# Designing a minibinder against a RelE/ParE family toxin

The target is a RelE/ParE family toxin from a type II toxin-antitoxin system in Bacillota, possibly a single domain of the protein. The site is largely helical, with charged side chains lying beside hydrophobic ones.

Target sequence: MMDTFSVVFYETLSGDKPAKVFLNELSDKQRAKTIRDLKILELYGNRLREPQSKYLEEGIYELRTKQGSNISSILYFFFVGKCIVLTNGFVKKSMKTPKDAITLAVKYKKDYIERYR

Starting binder, 87 residues: NETVELLESLIGKISFKEFVKLAIELKKQGKISKAEYFLVVWKYLSLPDKKTLMKKIMARERAAENGEDDDEDIDDFDDILEEFENQ

Modelled complex:
């Protein structure tokens, strides 16, 4: 009976939540707008389209939030039960290449699925 | 944050208009962050009202991307909430 998706943070075996850490490191303004966009994602789920959401590869999607000249991205995947799992995030000006971020998100996705098999 | 918890305790106990007014004041005083402000207002809203709010925000965002001179996307949702409460 759920009309919306649930957004959760992926947690490493050591207890870290990479996407949550990323959010907490953003400026107040960028973080507020990113959280707003996460709520939009909860309401729309897989119906969210460009420019806010982009499919990358291996079931990894990118939520893009622009604030002024800064773009922050959170990577995520869909899990059973209308669940959206946030894996990690990056800022274009201070992050590694998108390939490294995608590779990490895929690794986190595989770990998550293995633990909740 | 004790201030966020206080606001959350008022949900359903004061009107939305009074709630938003208080939340805006606490944000201006630095007692809550912009993110915390958005989240407590979000928690107050019913699902239909959440959808209405998001439609208004997305419409404003689309106008900004089309080269309109508005760069106060985050700071402007206070006025969207004021419009919302007048409906």
């Amino acid at each position: 009976m759920m009309d919306t998706f649930s957004v959760v943070f992926y947690e490493t075996l050591s207890g870290d939540k990479p996407a949550k850490v990323f959010l907490n490191e953003l400026s107040d303004k960028q973080r507020a707008k990113t959280i707003r966009d996460l709520k939009i994602l909860e309401l729309y789920g897989n119906r969210l389209r460009e420019p806010q959401s982009k499919y990358l590869e291996e079931g990894i999607y990118e939520l893009r939030t622009k604030q002024g000249s800064n773009i922050s991205s959170i990577l995520y995947f869909f899990f059973v039960g209308k669940c959206i799992v946030l894996t990690n995030g990056f800022v274009k000006k201070s992050m590694k290449t998108p390939k490294d971020a995608i590779t990490l998100a895929v690794k986190y996705k595989k770990d998550y699925i293995e633990r909740y098999r | 944050n004790e201030t966020v918890e206080l606001l959350e305790s008022l949900i359903g106990k004061i009107s939305f208009k009074e709630f938003v007014k208080l939340a805006i004041e606490l944000k201006k005083q630095g007692k809550i962050s912009k993110a915390e402000y958005f989240l407590v207002v979000w928690k107050y809203l019913s699902l239909p009202d959440k959808k209405t709010l998001m439609k208004k925000i997305m419409a404003r965002e689309r106008a900004a991307e089309n080269g309109e001179d508005d760069d106060e996307d985050i700071d402007d949702f206070d006025d969207i909430l004021e419009e919302f409460e007048n409906q």

All structures and binding outcomes here are computational predictions, and none comes from an experiment.

At the start, binder helices 3 and 4 cover the target from Asp28 to Tyr44. Each design is made from the running best and compared with it.

## Helices 3 and 4 against the target's helical face

Problem 1. Would K51F be a step backward for this binder?

Solution. No, it is a predicted step forward. In helix 4, binder Lys51 rests against target Leu43, whereas Phe51 also reaches Met2, Thr4 and Tyr44. An aromatic ring probably suits this largely nonpolar patch better than a charged side chain. Binder Leu47 also meets target Thr4, and binder Lys50 meets Leu43. K51F is carried forward.

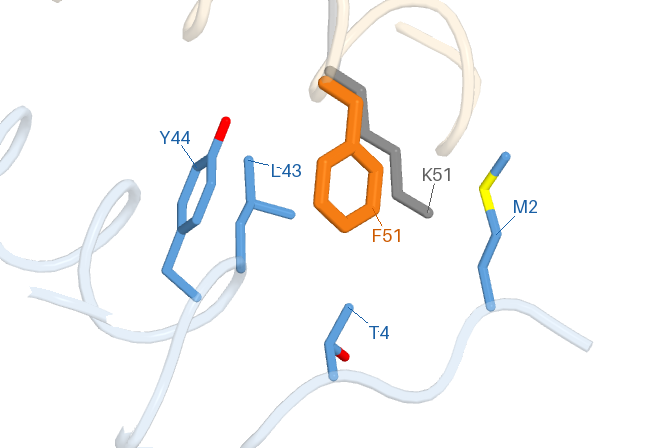
K51F, with the old side chain in gray, the new in orange, and target Met2, Thr4, Leu43 and Tyr44 in blue. Here and below, any dashes link polar atoms that lie close in one sampled model; the text counts only contacts that most of the models share.

Problem 2. Gain, loss or no change from F51K with M54E?

Solution. A predicted loss. Binder Lys51 keeps only Leu43 of the ring's partners and sits near the like charge of target Arg47. Binder Met54 lies against target Ile40 and Leu43, while Glu54 trades Leu43 for a hydrogen bond to Tyr44. Binder Lys34 also loses target Asp28 and Lys29. Charge may suit this patch poorly, but the two effects cannot be separated.

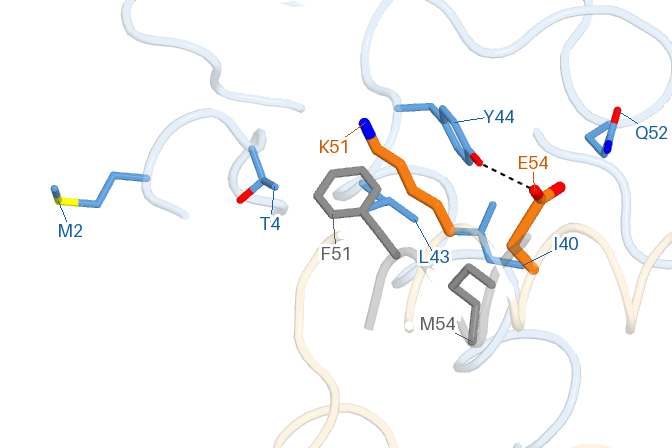
F51K and M54E with target Met2, Thr4, Ile40, Leu43, Tyr44 and Gln52.

Problem 3. Would you expect K50S to loosen this binder's hold on the target?

Solution. Yes, the predicted hold loosens sharply. Binder Lys50 leans on target Leu43, and with serine the binder cannot be placed reliably. Lysine's long hydrocarbon stem may supply packing that serine cannot.

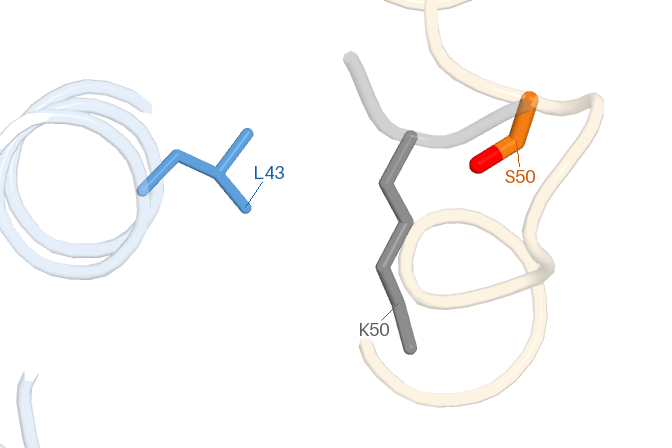
K50S, laid onto the earlier design's pose, with target Leu43.

Problem 4. Is the K55Y variant a stronger or weaker binder than the running best?

Solution. Neither, it is predicted to be about on par. Binder Lys55, in helix 4, only grazes target Tyr44, and tyrosine does no more. Lys55 stays.

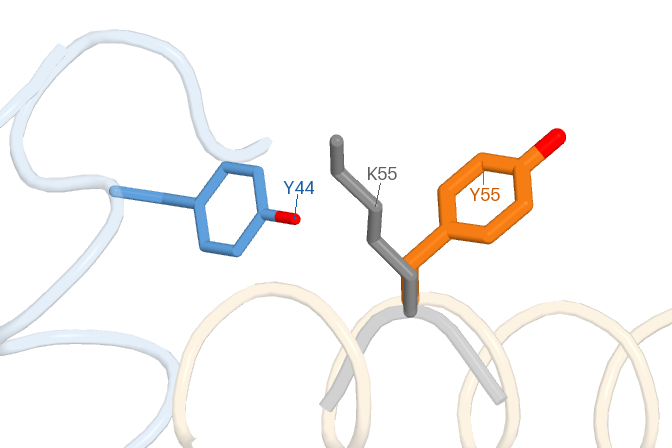
K55Y beside target Tyr44.

Problem 5. Is L39F an upgrade?

Solution. No, it is a large predicted downgrade. Binder Leu39, in helix 3, fits against target Ile35, and the variant has no dependable binding arrangement. Both side chains are hydrophobic, so the ring's bulk or shape is the likely difficulty.

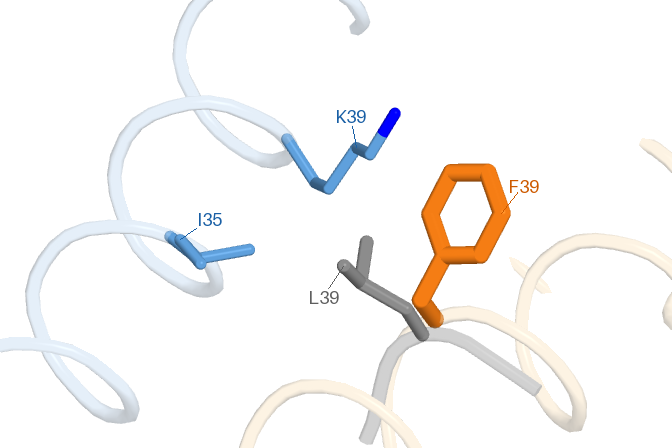
L39F with target Ile35 and Lys39.

Problem 6. How would you describe the impact of K55L on binding?

Solution. Most likely negative, by prediction. Like lysine and tyrosine, binder Leu55 merely brushes target Tyr44, so the contacts do not explain the decline.

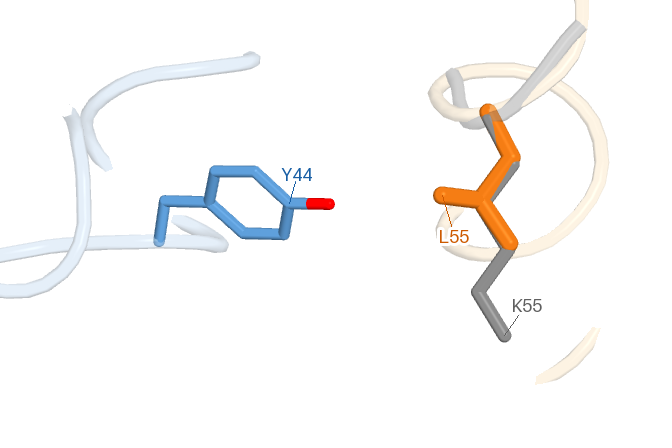
K55L beside target Tyr44.

Problem 7. Would K34D with I57A be a step backward?

Solution. No, the pair is a computed step forward. In helix 3, binder Lys34 touches target Asp28 and Lys29, with a backbone hydrogen bond to Asp28. Asp34 gives up that bond but stays against Asp28 and forms a salt bridge with Lys29.

In helix 4, shortening Ile57 to alanine nearly removes its contact with target Arg36. Binder Met54 and Ile74 now meet that arginine, and Ile74 gains a backbone hydrogen bond to target Gln67. Charge pairing and extra room may both help, though neither substitution is tried alone. Both are carried forward.

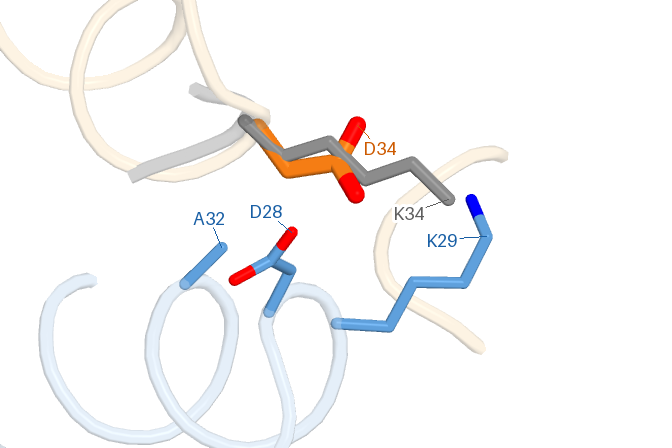
K34D with target Asp28, Lys29 and Ala32.

Problem 8. Gain, loss or no change from K50Y?

Solution. A large predicted loss. The binder sits differently, and its Tyr50 skims target Arg36 where Lys50 lay against Leu43. Since both serine and tyrosine fare badly, lysine's flexible reach or its charge may matter.

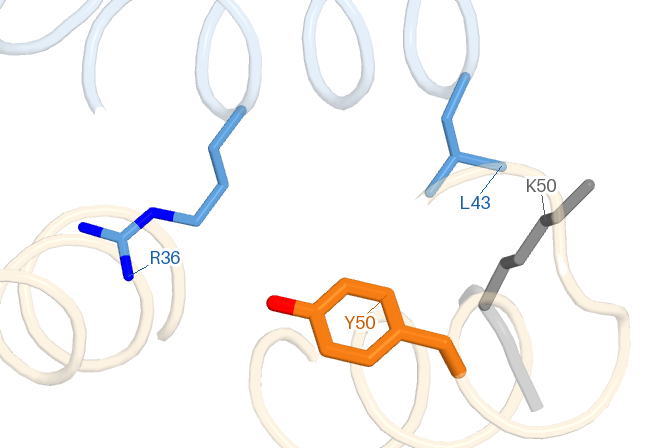
K50Y with target Arg36 and Leu43.

## The central contacts and their surroundings

Problem 9. Would you expect F38Y with I74N to loosen the binder's hold?

Solution. Yes, the modelled hold loosens greatly. Binder Phe38, in helix 3, nestles among target Ile35, Arg36 and Lys39. Binder Ile74, in helix 5, lies across target Lys29, Ala32, Lys33 and Arg36. The variant has no trustworthy placement. Both substitutions add polarity to packed positions, so either could be responsible.

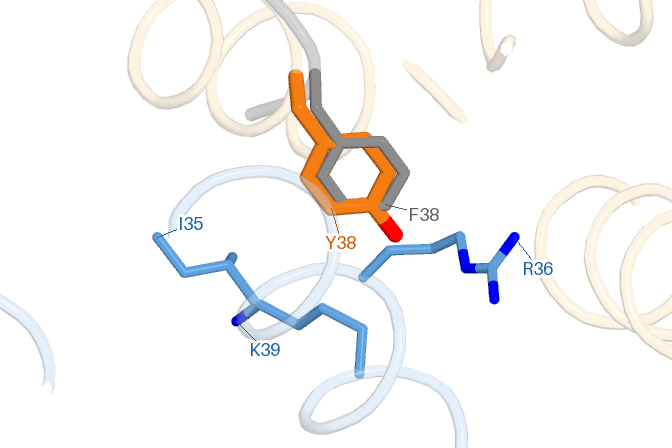
F38Y with target Ile35, Arg36 and Lys39.

Problem 10. Is the D69I variant stronger or weaker than the running best?

Solution. Neither, its predicted binding is about level. Neither side chain at this binder loop position keeps contact with the target. Binder Ile74 loses its packing against target Ala32, Lys33 and Arg36 at little apparent cost. Asp69 stays.

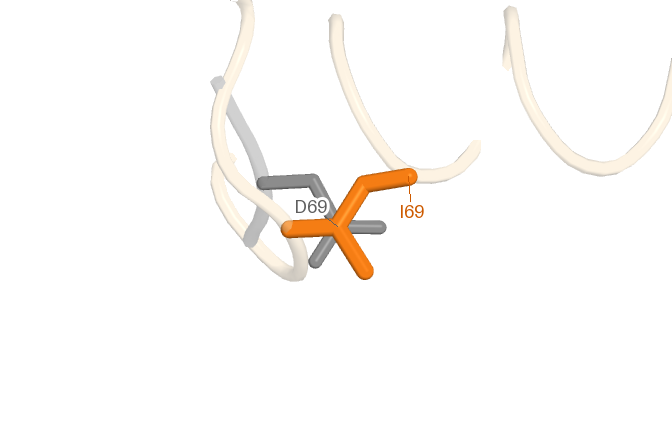
D69I, with no target residue near enough to draw.

Problem 11. Is L26A an upgrade?

Solution. No, the prediction is more of a sidegrade. Binder position 26, in helix 2, makes no lasting target contact as leucine or alanine, which probably explains the tolerance. Leu26 stays.

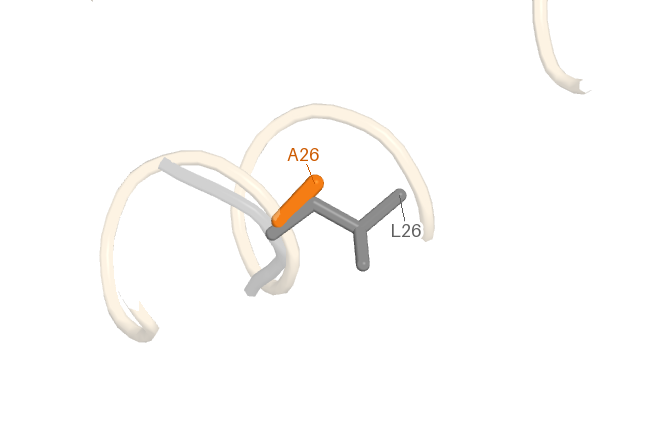
L26A, with no target residue close enough to show.

Problem 12. How would you describe the impact of K55R on binding?

Solution. Most likely negligible, as modelled. Binder Arg55 grazes target Tyr44 just as lysine does. A new contact between binder Asp71 and target Lys66 brings no clear benefit, and Lys55 stays.

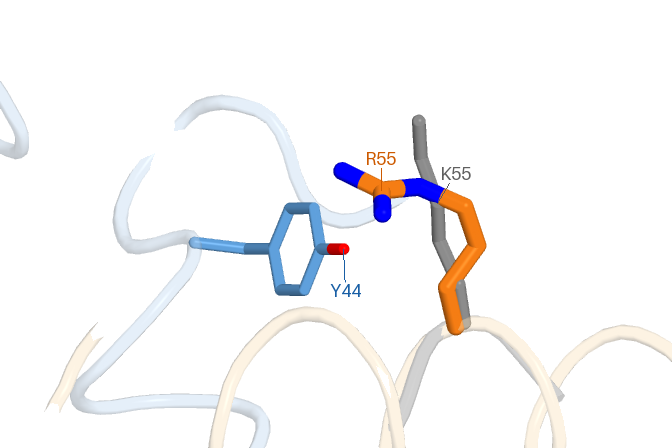
K55R beside target Tyr44.

Problem 13. Would A35L be a step backward?

Solution. Yes, predicted binding worsens. Binder Ala35, in helix 3, sits against target Ala32. Leucine also reaches target Ile35, but binder Phe38 and Leu39 both lose that residue. The larger side chain seems to displace its neighbours' packing.

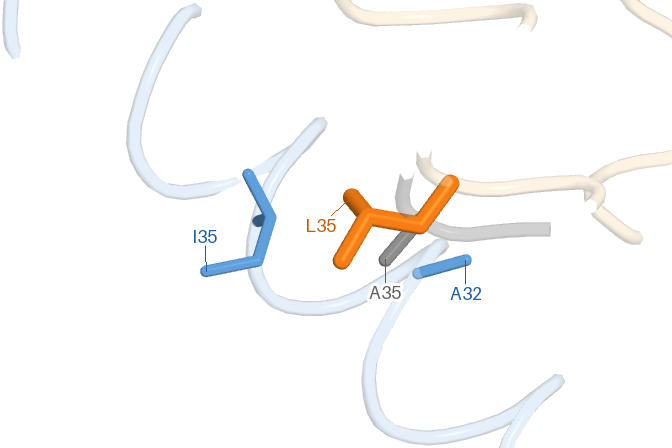
A35L with target Ala32 and Ile35.

Problem 14. Gain, loss or no change from I74N alone?

Solution. Essentially no predicted change. Binder Asn74 loses isoleucine's packing and the backbone hydrogen bond to target Gln67, and binder Asp75 loses its salt bridge to target Lys29. These helix 5 contacts therefore look dispensable, which points to F38Y, alone or in combination, as the trouble in Problem 9. Ile74 stays.

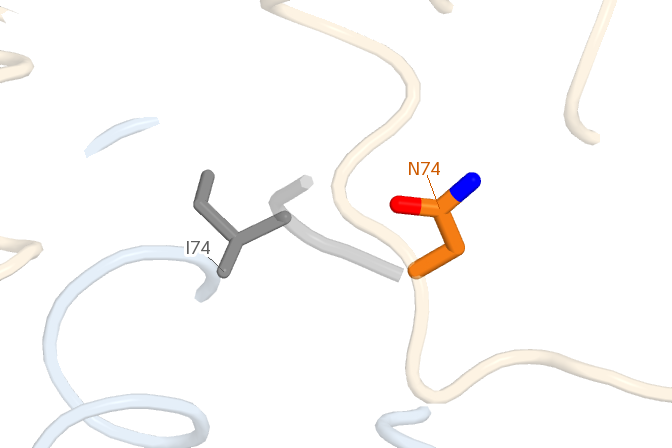
I74N, with the old binder laid onto the new pose and no target residue near enough to draw.

Problem 15. Would you expect E85M to loosen the binder's hold?

Solution. No, it tightens the predicted hold. Near the binder's end, in helix 5, neither Glu85 nor Met85 touches the target consistently. The substitution removes a negative charge, but the contacts do not explain the gain. E85M is carried forward.

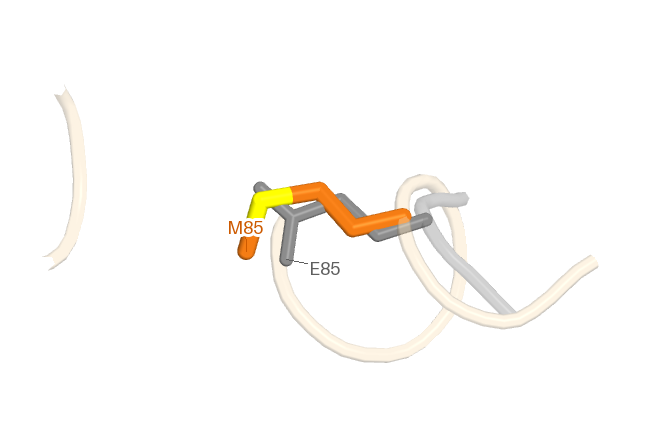
E85M, with no target residue close enough to show.

Problem 16. Is the A59E variant stronger or weaker than the running best?

Solution. Neither, it is computed to be about on par. Although binder position 59 belongs to helix 4, neither alanine nor glutamate engages the target steadily. Ala59 stays.

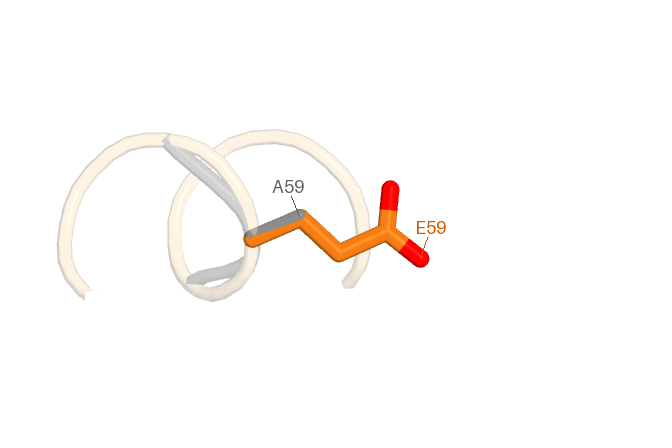
A59E, with no target residue near enough to draw.

Problem 17. Is A35D with F51S an upgrade?

Solution. No, it is a severe predicted downgrade, and the binder shifts its position. Binder residue 35 leaves target Ala32 and, as aspartate, forms a salt bridge with target Lys20. Binder Ser51 loses the ring's contacts with target Leu43 and Tyr44. Lost nonpolar packing plausibly outweighs the new bridge, though neither substitution can be singled out.

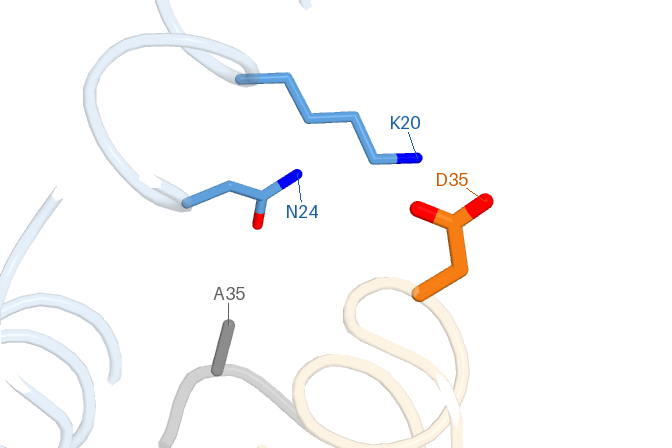
A35D, with the old binder laid onto the new pose, beside target Lys20 and Asn24.

Problem 18. How would you describe the impact of E61D on binding?

Solution. It is expected to be negligible. In helix 4, binder Asp61 keeps glutamate's salt bridges to target Lys33 and Arg36, suggesting that charge matters more than length. It also lies near the like charge of target Asp37, and binder Glu72 loses its bridge to Arg36, without evident cost. Glu61 stays.

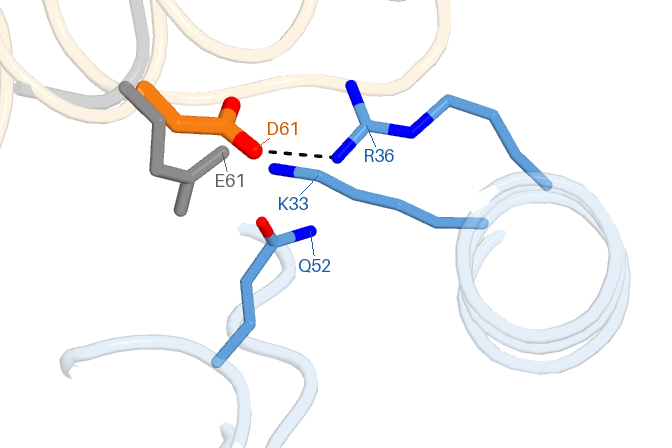
E61D with target Lys33, Arg36 and Gln52.

Problem 19. Would L6Y be a step backward?

Solution. No, the prediction is more like standing still. Binder position 6, in helix 1, has no persistent target contact with either side chain. Leu6 stays.

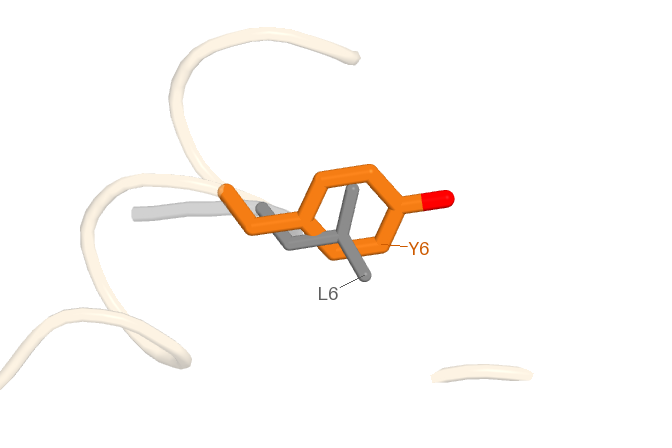
L6Y, with no target residue close enough to show.

## The whole interface

The best design overall comes from Problem 15 and carries K34D, K51F, I57A and E85M. It is predicted to bind far better than the start, with a confidently modelled interface.

Final sequence: NETVELLESLIGKISFKEFVKLAIELKKQGKISDAEYFLVVWKYLSLPDKFTLMKKAMARERAAENGEDDDEDIDDFDDILEEFMNQ

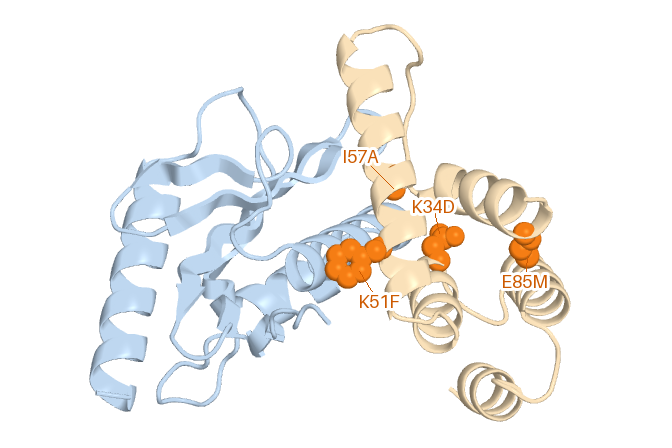
The final complex, with the target in pale blue, the binder in pale orange and side chains that differ from the start as orange spheres.

The predictions favor hydrophobic cover for target Ile35, Ile40, Leu43 and Tyr44. Binder helix 3 supplies Phe38, Leu39 and Trp42, with a small Ala35 against target Ala32. Helix 4 supplies the long Lys50, aromatic Phe51, and flexible Met54 and Met58. Trp42 and Met58 are never varied, so their roles rest on contacts alone.

Around this core, the predictions favor acidic side chains facing basic ones: binder Asp34 opposite target Lys29, and either acid at binder position 61 opposite target Lys33 and Arg36. Binder Glu72, Ile74 and Asp75 add contacts that appear at least partly dispensable, while Met85 is favored for no evident reason.

They disfavor extra bulk at binder positions 35 and 39, serine or tyrosine at 50, leucine at 55 and probably tyrosine at 38. Polar or charged replacements at 35, 51 and 54 also look best avoided, although that evidence comes mostly from paired substitutions.